# A nanobody interface on a bacterial phospholipase D-like protein

The starting design was a 126-residue nanobody (VHH) that laid its CDR3 along a strand of the target, a bacterial phospholipase D-like domain-containing protein. All structures and effects on binding described here were predicted by computer, and none was measured.

Target sequence: MSFETRRIFKSAVTSQNLIRELLQMMLLGELLAPGGERAWLVSPWISNVVLFDNRAGGFGSINPEWGSREIRLVEVLTDVMARGTALGIATSLDDHNDPLIDALTTAADEAGLTGKLCVVRRQHLHIKGLLLKRGLLTGSMNLTYNGLELNDEMVVYDTTPKTLAEARINFESYVGAAA

Starting design: QVQLQESGGGLVQPGGSLRLSCAASGFTFSSDYMYWVRQAPEKGLEWVSTIKADGSKTYYKDSVKGRFTVSRDNAKNTLYLQMNSLKPEDAAQYYCAKGGDDIVYVYAPGAQFAYRGQGTQVTVSS

Backbone model:
Amino acid sequence: MSFETRRIFKSAVTSQNLIRELLQMMLLGELLAPGGERAWLVSPWISNVVLFDNRAGGFGSINPEWGSREIRLVEVLTDVMARGTALGIATSLDDHNDPLIDALTTAADEAGLTGKLCVVRRQHLHIKGLLLKRGLLTGSMNLTYNGLELNDEMVVYDTTPKTLAEARINFESYVGAAA
Amino acid sequence: QVQLQESGGGLVQPGGSLRLSCAASGFTFSSDYMYWVRQAPEKGLEWVSTIKADGSKTYYKDSVKGRFTVSRDNAKNTLYLQMNSLKPEDAAQYYCAKGGDDIVYVYAPGAQFAYRGQGTQVTVSS
């Protein structure tokens, strides 16, 4: 297996879909091979953004319950947990995050998944990362409409085991690495 | 300095009820999320419930939802846990908790809380 680190630049004048497609690939990979270590989504701001356009039904084999509609982040994360992957969310204290947190906790509560979800808010959070068992996405981008569509962004996608382990140590400290 | 004092534990039969209280001092109670956690013998700390600073949102672990109700009285600096339909698996030392200065938990399975009281024992016996 080869390990890699890739830097991906996005601007309003270049392909705007590269980061979205990478997020789709990462999350689809988790849906198809669930379980293992806790996934972490860390960002000062997170919105319940559209991740998959299933209005033409192209993703029906992934989740038949999605139907012919746009599929938003909360639904994808709920499915990740329902298939067996525990999930940690870390955001800032900014009120921007309240709708996402409310929607995700409501969905987790209704599905009986509260034991698979940790939600933490931190006053000085500046880190942005999506850590899955096979890869880490980091960089400048908040997981918001602006981050995905409008802002100039640079992200780093890394599959190097040492880098993933270091990120995991940092993110797991949010749930109380005992001292 | 932060002080948390739990009370209201005791012995109850399965299906019974208890109301726990936590008196808080040494911090601005009304500005902090508050938590109930519990620990059974030879087990780790288990998150039970979270309540937002103004009391407007509450969160529960799945196994206690519908049976336990967390509430707070910010004028009295007091946190409450009403426990109904108690089961043997609810038996534990119960702690009132808060997070550190810059961290707020919403759902907190596995979290270690920097500030806890001495706890109050809940025993459920047939």

Numbering runs sequentially along each chain and follows no antibody scheme. Binder Asp102, Val104, Val106 and Tyr107 formed a ladder of backbone hydrogen bonds with target Gln123, Arg121 and Val119. Binder Tyr105 and Gln112 reached the target's C-terminal region around Tyr174 and Val175. Outside CDR3, binder Lys57 and Lys65 made salt bridges to Asp102 and Asp109, respectively, on a target helix, and binder Asp62 hydrogen-bonded to target Thr114.

Each design was made from, and compared with, the best one so far, called the parent sequence.

## CDR3 along the target's strand and C-terminal region

The first design, Q112P, had a neutral predicted effect. Binder Gln112 had made a backbone hydrogen bond with target Val175 and rested against Gly176. Proline, which has no backbone NH, kept the Gly176 contact and lost the bond, while binder Tyr105 switched its hydrogen bond from target Tyr174 to Val175. The lost bond appeared dispensable in this setting.

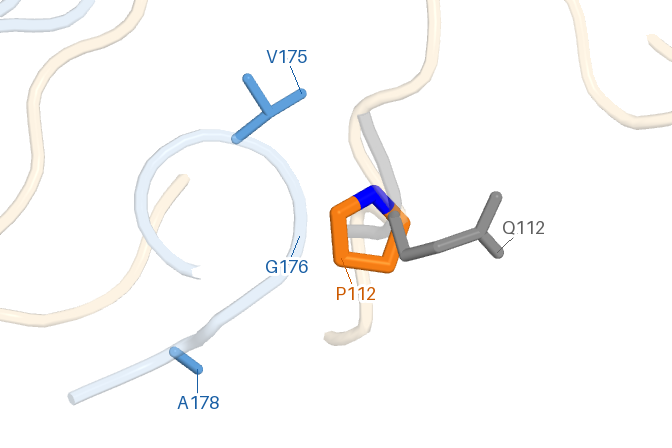
Q112P beside target Val175, Gly176 and Ala178, with the old side chain in gray, the new one in orange and target residues in blue. Dashes in these pictures mark polar contacts in a single prediction; some don't hold up in repeat predictions, and the text doesn't count them.

Q112S was also neutral in the prediction, so the parent sequence stayed as it was. Serine preserved the backbone bond to target Val175 but no longer lay against Gly176, and binder Ala111 came into contact with Val175. The long glutamine side chain seemed to contribute little.

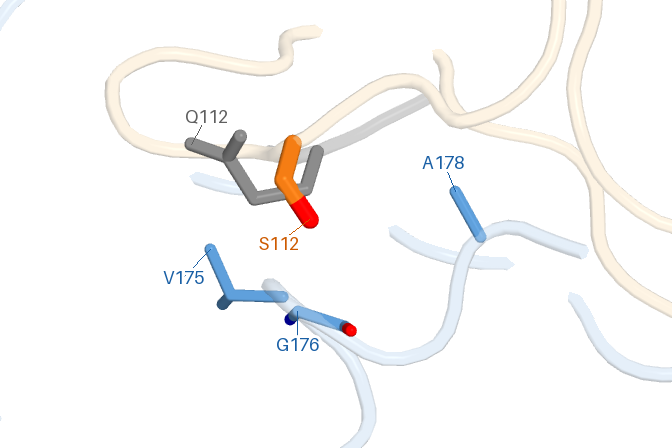
Q112S with target Val175, Gly176 and Ala178.

For V106I+Q112T the predicted effect was positive, and this design became the parent sequence. Binder Ile106, like the valine before it, touched target Val119 and paired with its backbone. Binder Thr112 kept the bond to target Val175 and added hydrogen bonds to the backbone of Gly176 and Ala177. Those bonds or the slightly larger hydrophobic side chain may have helped, but neither edit was tried alone.

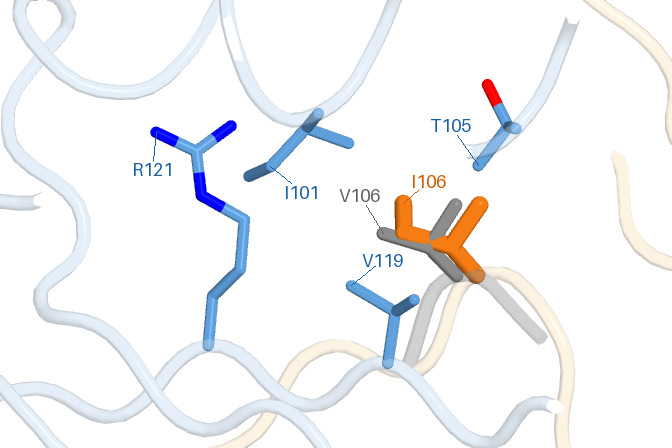
V106I among target Ile101, Thr105, Val119 and Arg121.

Y107R+Y115E had a strongly negative predicted effect. Binder Tyr107 had nestled against target Thr105, Thr114 and Leu117, with a hydrogen bond to the Thr105 backbone. Arginine retained those neighbours and gained a salt bridge to target Asp109, but lost that hydrogen bond. Binder Asp62 and Lys65 also gave up some of their contacts nearby. Binder position 115 had no lasting contact with the target as either tyrosine or glutamate.

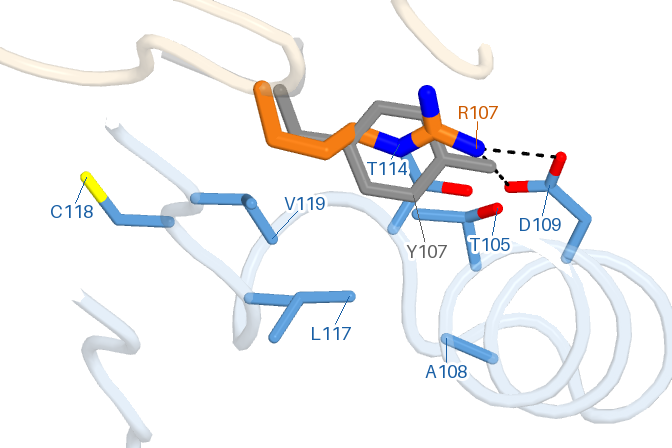
Y107R with target residues including Thr105, Asp109, Thr114 and Leu117.

With A114V, the prediction was essentially unchanged, and the edit was not kept. Binder Ala114 had no consistent partner, and valine only grazed target Ala178 and Ala179, probably too far out on the rim to matter.

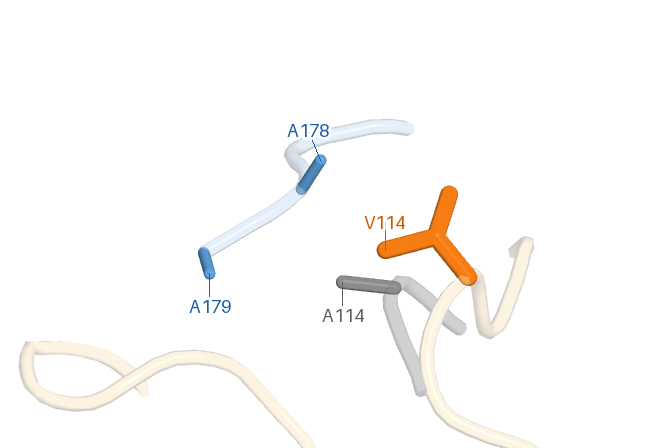
A114V next to target Ala178 and Ala179.

Y107R on its own gave a strongly negative predicted effect, showing that it could do the damage without Y115E. Arginine again formed a salt bridge with target Asp109, but here it lost the tyrosine's packing against Thr114 and Leu117 as well as the hydrogen bond to Thr105. Binder Asp62 and Lys65 again shed contacts. A new charge pair was apparently poor compensation for removing an aromatic ring from this partly nonpolar surface.

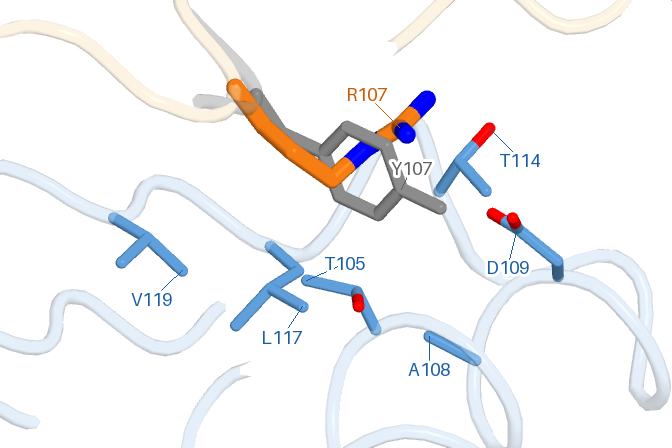
Y107R near target Thr105, Ala108, Asp109, Thr114, Leu117 and Val119.

The predicted effect of K57E+A108F was also strongly negative. Binder Lys57 had paired with target Asp102, and binder Ala108 had just brushed target Cys118. The edited nanobody could not be placed reliably on the target, so its contacts are unknown. Repulsion between glutamate and aspartate, or crowding by phenylalanine, would be plausible causes, but the design could not distinguish them.

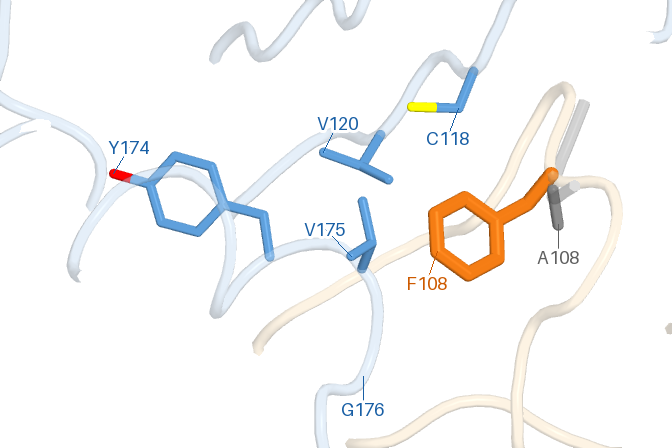
A108F with target Cys118, Val120, Tyr174, Val175 and Gly176.

I103T had a positive predicted effect and was carried forward. Binder Ile103 had leaned on target Val120 and Arg122, and threonine exchanged that packing for a hydrogen bond to Arg122. Threonine is beta-branched like isoleucine, so it probably preserved the extended backbone while offering the charged arginine a more suitable, polar neighbour.

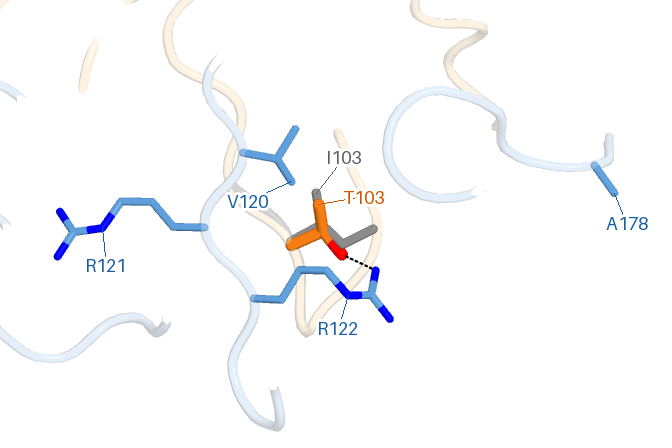
I103T beside target Val120, Arg121, Arg122 and Ala178.

Y105I came out strongly negative in the prediction. Binder Tyr105 had covered target Val120 and hydrogen-bonded to the backbone of Tyr174. The shorter isoleucine, with no hydroxyl, made only glancing contact with target Val119, Val120 and Val175. Although some contacts formed elsewhere, binder Lys57 lost its salt bridge and binder Tyr107 its backbone pairing with Val119, suggesting that the tyrosine helped seat the wider interface.

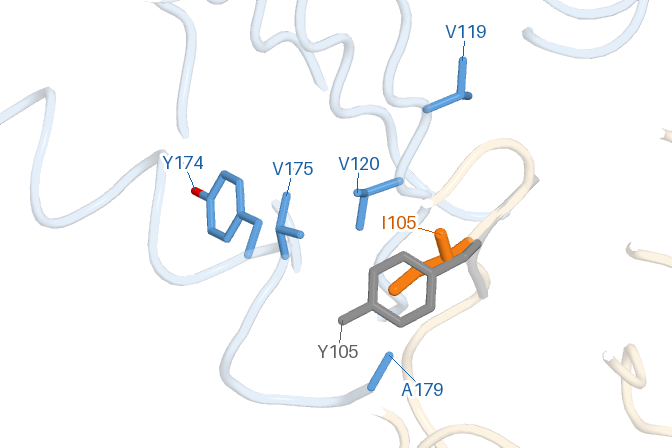
Y105I with target Val119, Val120, Tyr174, Val175 and Ala179.

For T112Y+A114W, the predicted effect was negative. Binder Thr112 had hydrogen-bonded to the backbone of target Val175 and Ala177, whereas tyrosine merely skimmed Val175. Tryptophan found no stable contact where alanine had lightly met target Ala177. Binder Asp62, Thr103 and Tyr105 also lost hydrogen bonds. Bulky rings may fit poorly beside the target's tail, though the share of each edit is unknown.

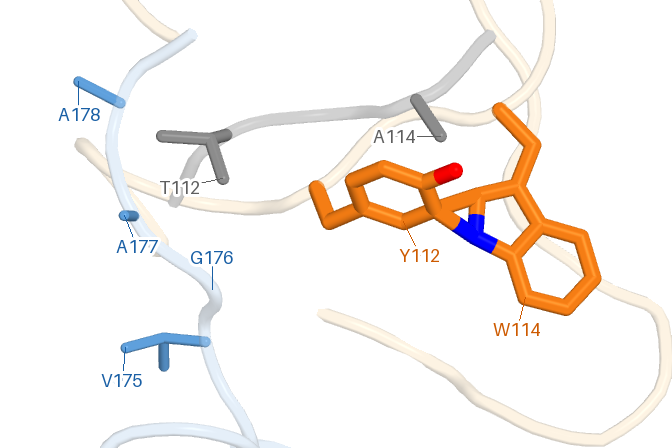
T112Y+A114W alongside target Val175, Gly176, Ala177 and Ala178.

Y105P produced a large negative predicted effect. Proline touched target Ala178 but replaced neither the tyrosine's packing against Val120 nor its bond to Tyr174, and binder Thr112 lost its backbone bond to target Val175. As with isoleucine, the likely problem was a side chain unable to bridge the target's strand and C-terminal helix.

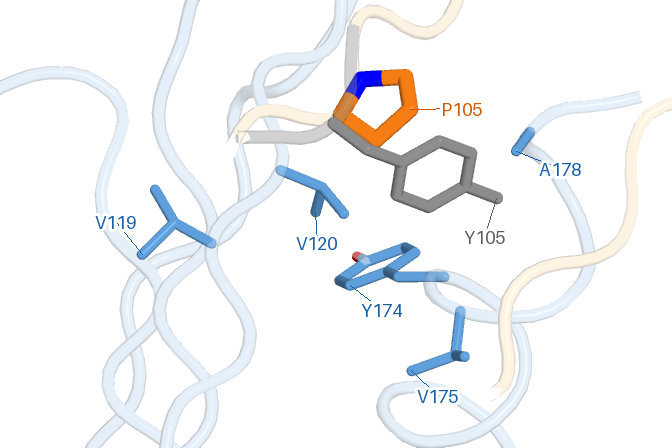
Y105P with target Val119, Val120, Tyr174, Val175 and Ala178.

The prediction for Y107E was strongly negative. Glutamate held on to target Thr105 and Thr114 and to the backbone pairing with Val119, but lost the Leu117 contact and the hydrogen bond to Thr105. It also brought a negative charge into the neighbourhood of target Asp109. Since both charges had now fared badly here, the site seemed to prefer an uncharged side chain with a broad nonpolar face.

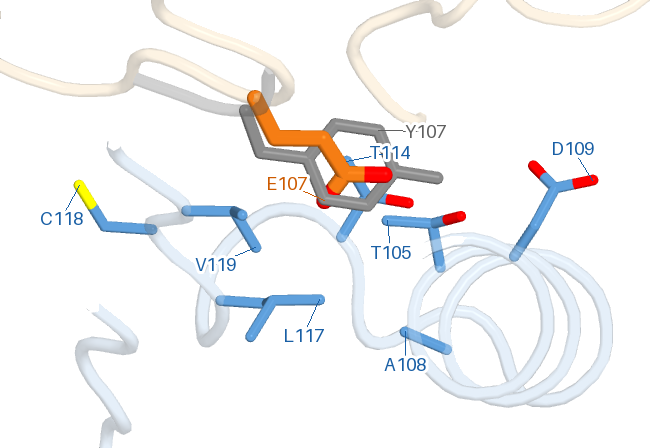
Y107E among target residues including Thr105, Asp109, Thr114 and Leu117.

T103D+P109W likewise had a strongly negative predicted effect. Binder Asp103 turned the hydrogen bond with target Arg122 into a salt bridge. Binder Pro109 had fitted against target Gly115, Leu117 and Cys118, while tryptophan lay against Thr114 and Gly115 and bonded to the Thr114 backbone. Binder Asp62 lost hydrogen bonds to that same threonine, and binder Tyr107 lost its pairing with target Val119. Displacement by the large ring was a reasonable explanation, but the aspartate could not be excluded.

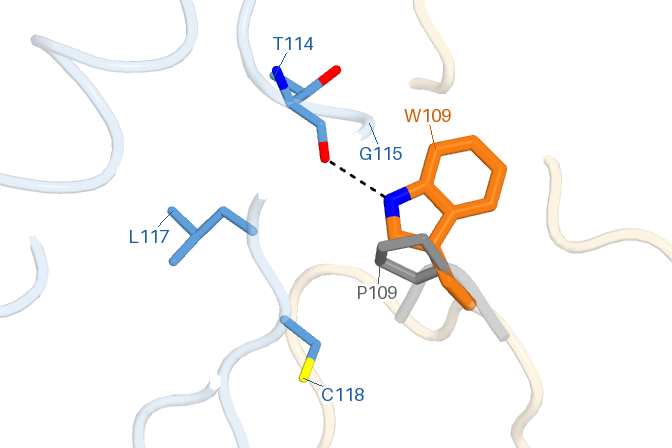
P109W beside target Thr114, Gly115, Leu117 and Cys118.

With I106Y, the predicted effect was strongly negative. Tyrosine kept the isoleucine's contacts with target Val119, reached Ile101 and Arg121, and hydrogen-bonded to the arginine. Meanwhile binder Val104 traded its packing against target Leu93 for Arg121. The ring may have crowded the strand, but the contacts, mostly gains, did not explain so large a loss.

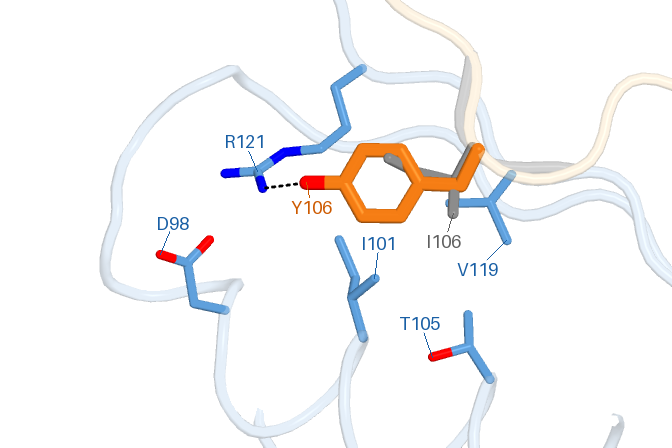
I106Y with target Asp98, Ile101, Thr105, Val119 and Arg121.

## CDR2 and CDR3 against the target's helix

K57Y had a negative predicted effect. The salt bridge from binder Lys57 to target Asp102 gave way to a faint contact between tyrosine and the aspartate. With no other contact changing, the loss of charge pairing was the likely cause, which also fitted the result for K57E+A108F.

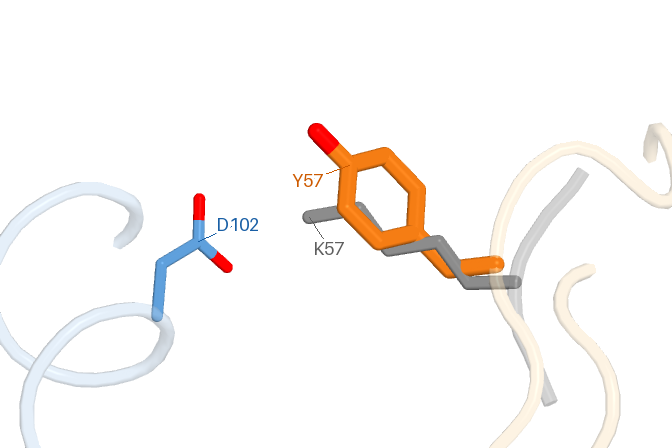
K57Y opposite target Asp102.

The predicted effect of Y107F was positive, and the edit joined the parent sequence. Phenylalanine kept the ring's contacts with target Thr105, Thr114 and Leu117, along with the backbone pairing to Val119. Only the hydrogen bond to the Thr105 backbone disappeared. No new contact explained the gain, but burying the tyrosine hydroxyl may have cost more in lost hydration than its bond returned.

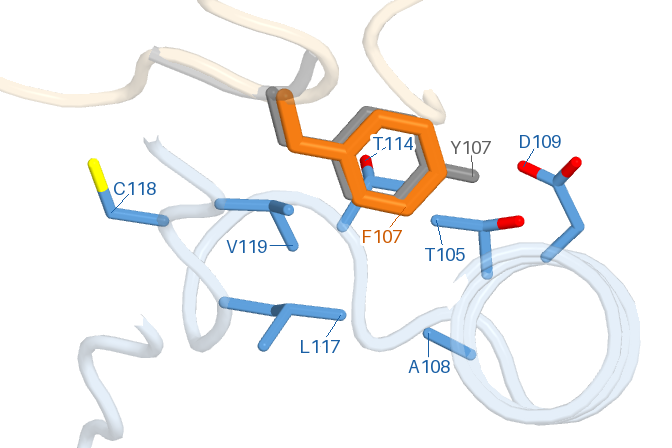
Y107F among target residues including Thr105, Thr114, Leu117 and Val119.

T103I+F107G gave a strongly negative predicted effect. Returning binder position 103 to isoleucine removed the hydrogen bond to target Arg122. Glycine left only a slight contact with target Leu117 in place of the ring's packing, and the backbone bond to Val119 was gone. Binder Asp62, Tyr105 and Pro109 lost contacts too. Both edits probably contributed, since one undid an earlier gain and the other emptied the aromatic site.

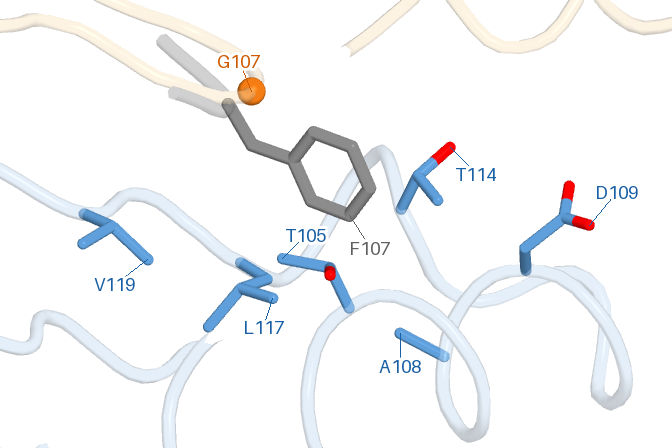
F107G with target Thr105, Ala108, Asp109, Thr114, Leu117 and Val119.

For Y59D, the prediction was strongly negative. Binder Tyr59 had made only light contact with target Thr105 in the parent sequence, and aspartate did the same. The losses lay elsewhere: binder Lys57 no longer paired with target Asp102, and binder Asp62 lost hydrogen bonds to target Leu113 and Thr114. An extra negative charge facing this acidic helix may have unsettled its neighbours.

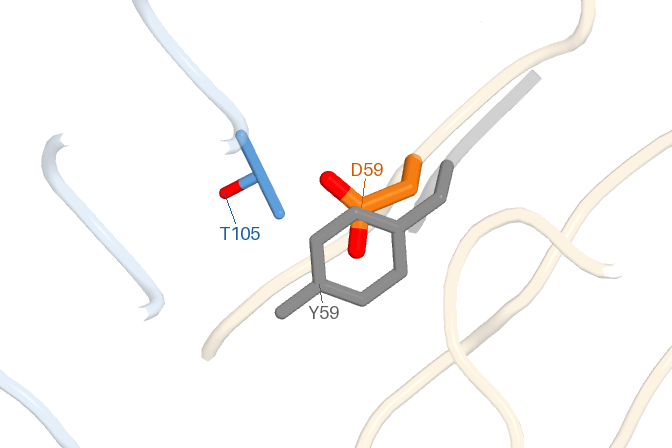
Y59D next to target Thr105.

## The whole interface

The best design overall was I103T+V106I+Y107F+Q112T. Relative to the starting design its predicted effect was strongly positive, and its interface was modelled with confidence.

Final design: QVQLQESGGGLVQPGGSLRLSCAASGFTFSSDYMYWVRQAPEKGLEWVSTIKADGSKTYYKDSVKGRFTVSRDNAKNTLYLQMNSLKPEDAAQYYCAKGGDDTVYIFAPGATFAYRGQGTQVTVSS

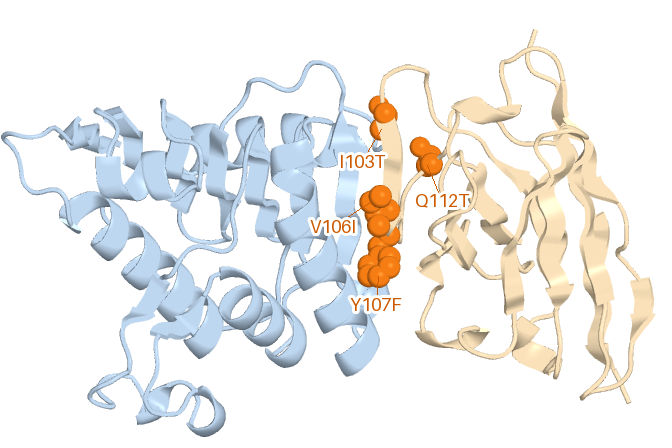
The final complex, with the target in pale blue, the binder in pale orange and the side chains changed by I103T+V106I+Y107F+Q112T as orange spheres.

The predictions favored a CDR3 that paired its backbone with the target strand from Val119 to Gln123 and carried two aromatic anchors. Binder position 107 did best as phenylalanine against target Thr105, Thr114 and Leu117. Binder position 105 did best as tyrosine, spanning target Val120 and the Tyr174 backbone.

Around these anchors, the favored binder had a small polar threonine at 103 facing target Arg122, branched aliphatic side chains at 104 and 106, and a compact proline at 109. Binder position 112 accepted glutamine, serine or proline, and threonine there was favored together with Ile106. Along the acidic helix, the best design retained binder Lys57 and Lys65 opposite target Asp102 and Asp109, with binder Asp62 bonded around target Thr114.

The predictions disfavored either charge at binder position 107, isoleucine or proline at 105, tyrosine at 106, aspartate at 59 and loss of the lysine at 57. Large aromatic residues at binder positions 108, 109, 112 and 114 also appeared in poorer designs, though only within paired edits. Added salt bridges and hydrogen bonds did not reliably improve predicted binding, and the favored edits were modest ones that left the backbone pairing and aromatic packing intact.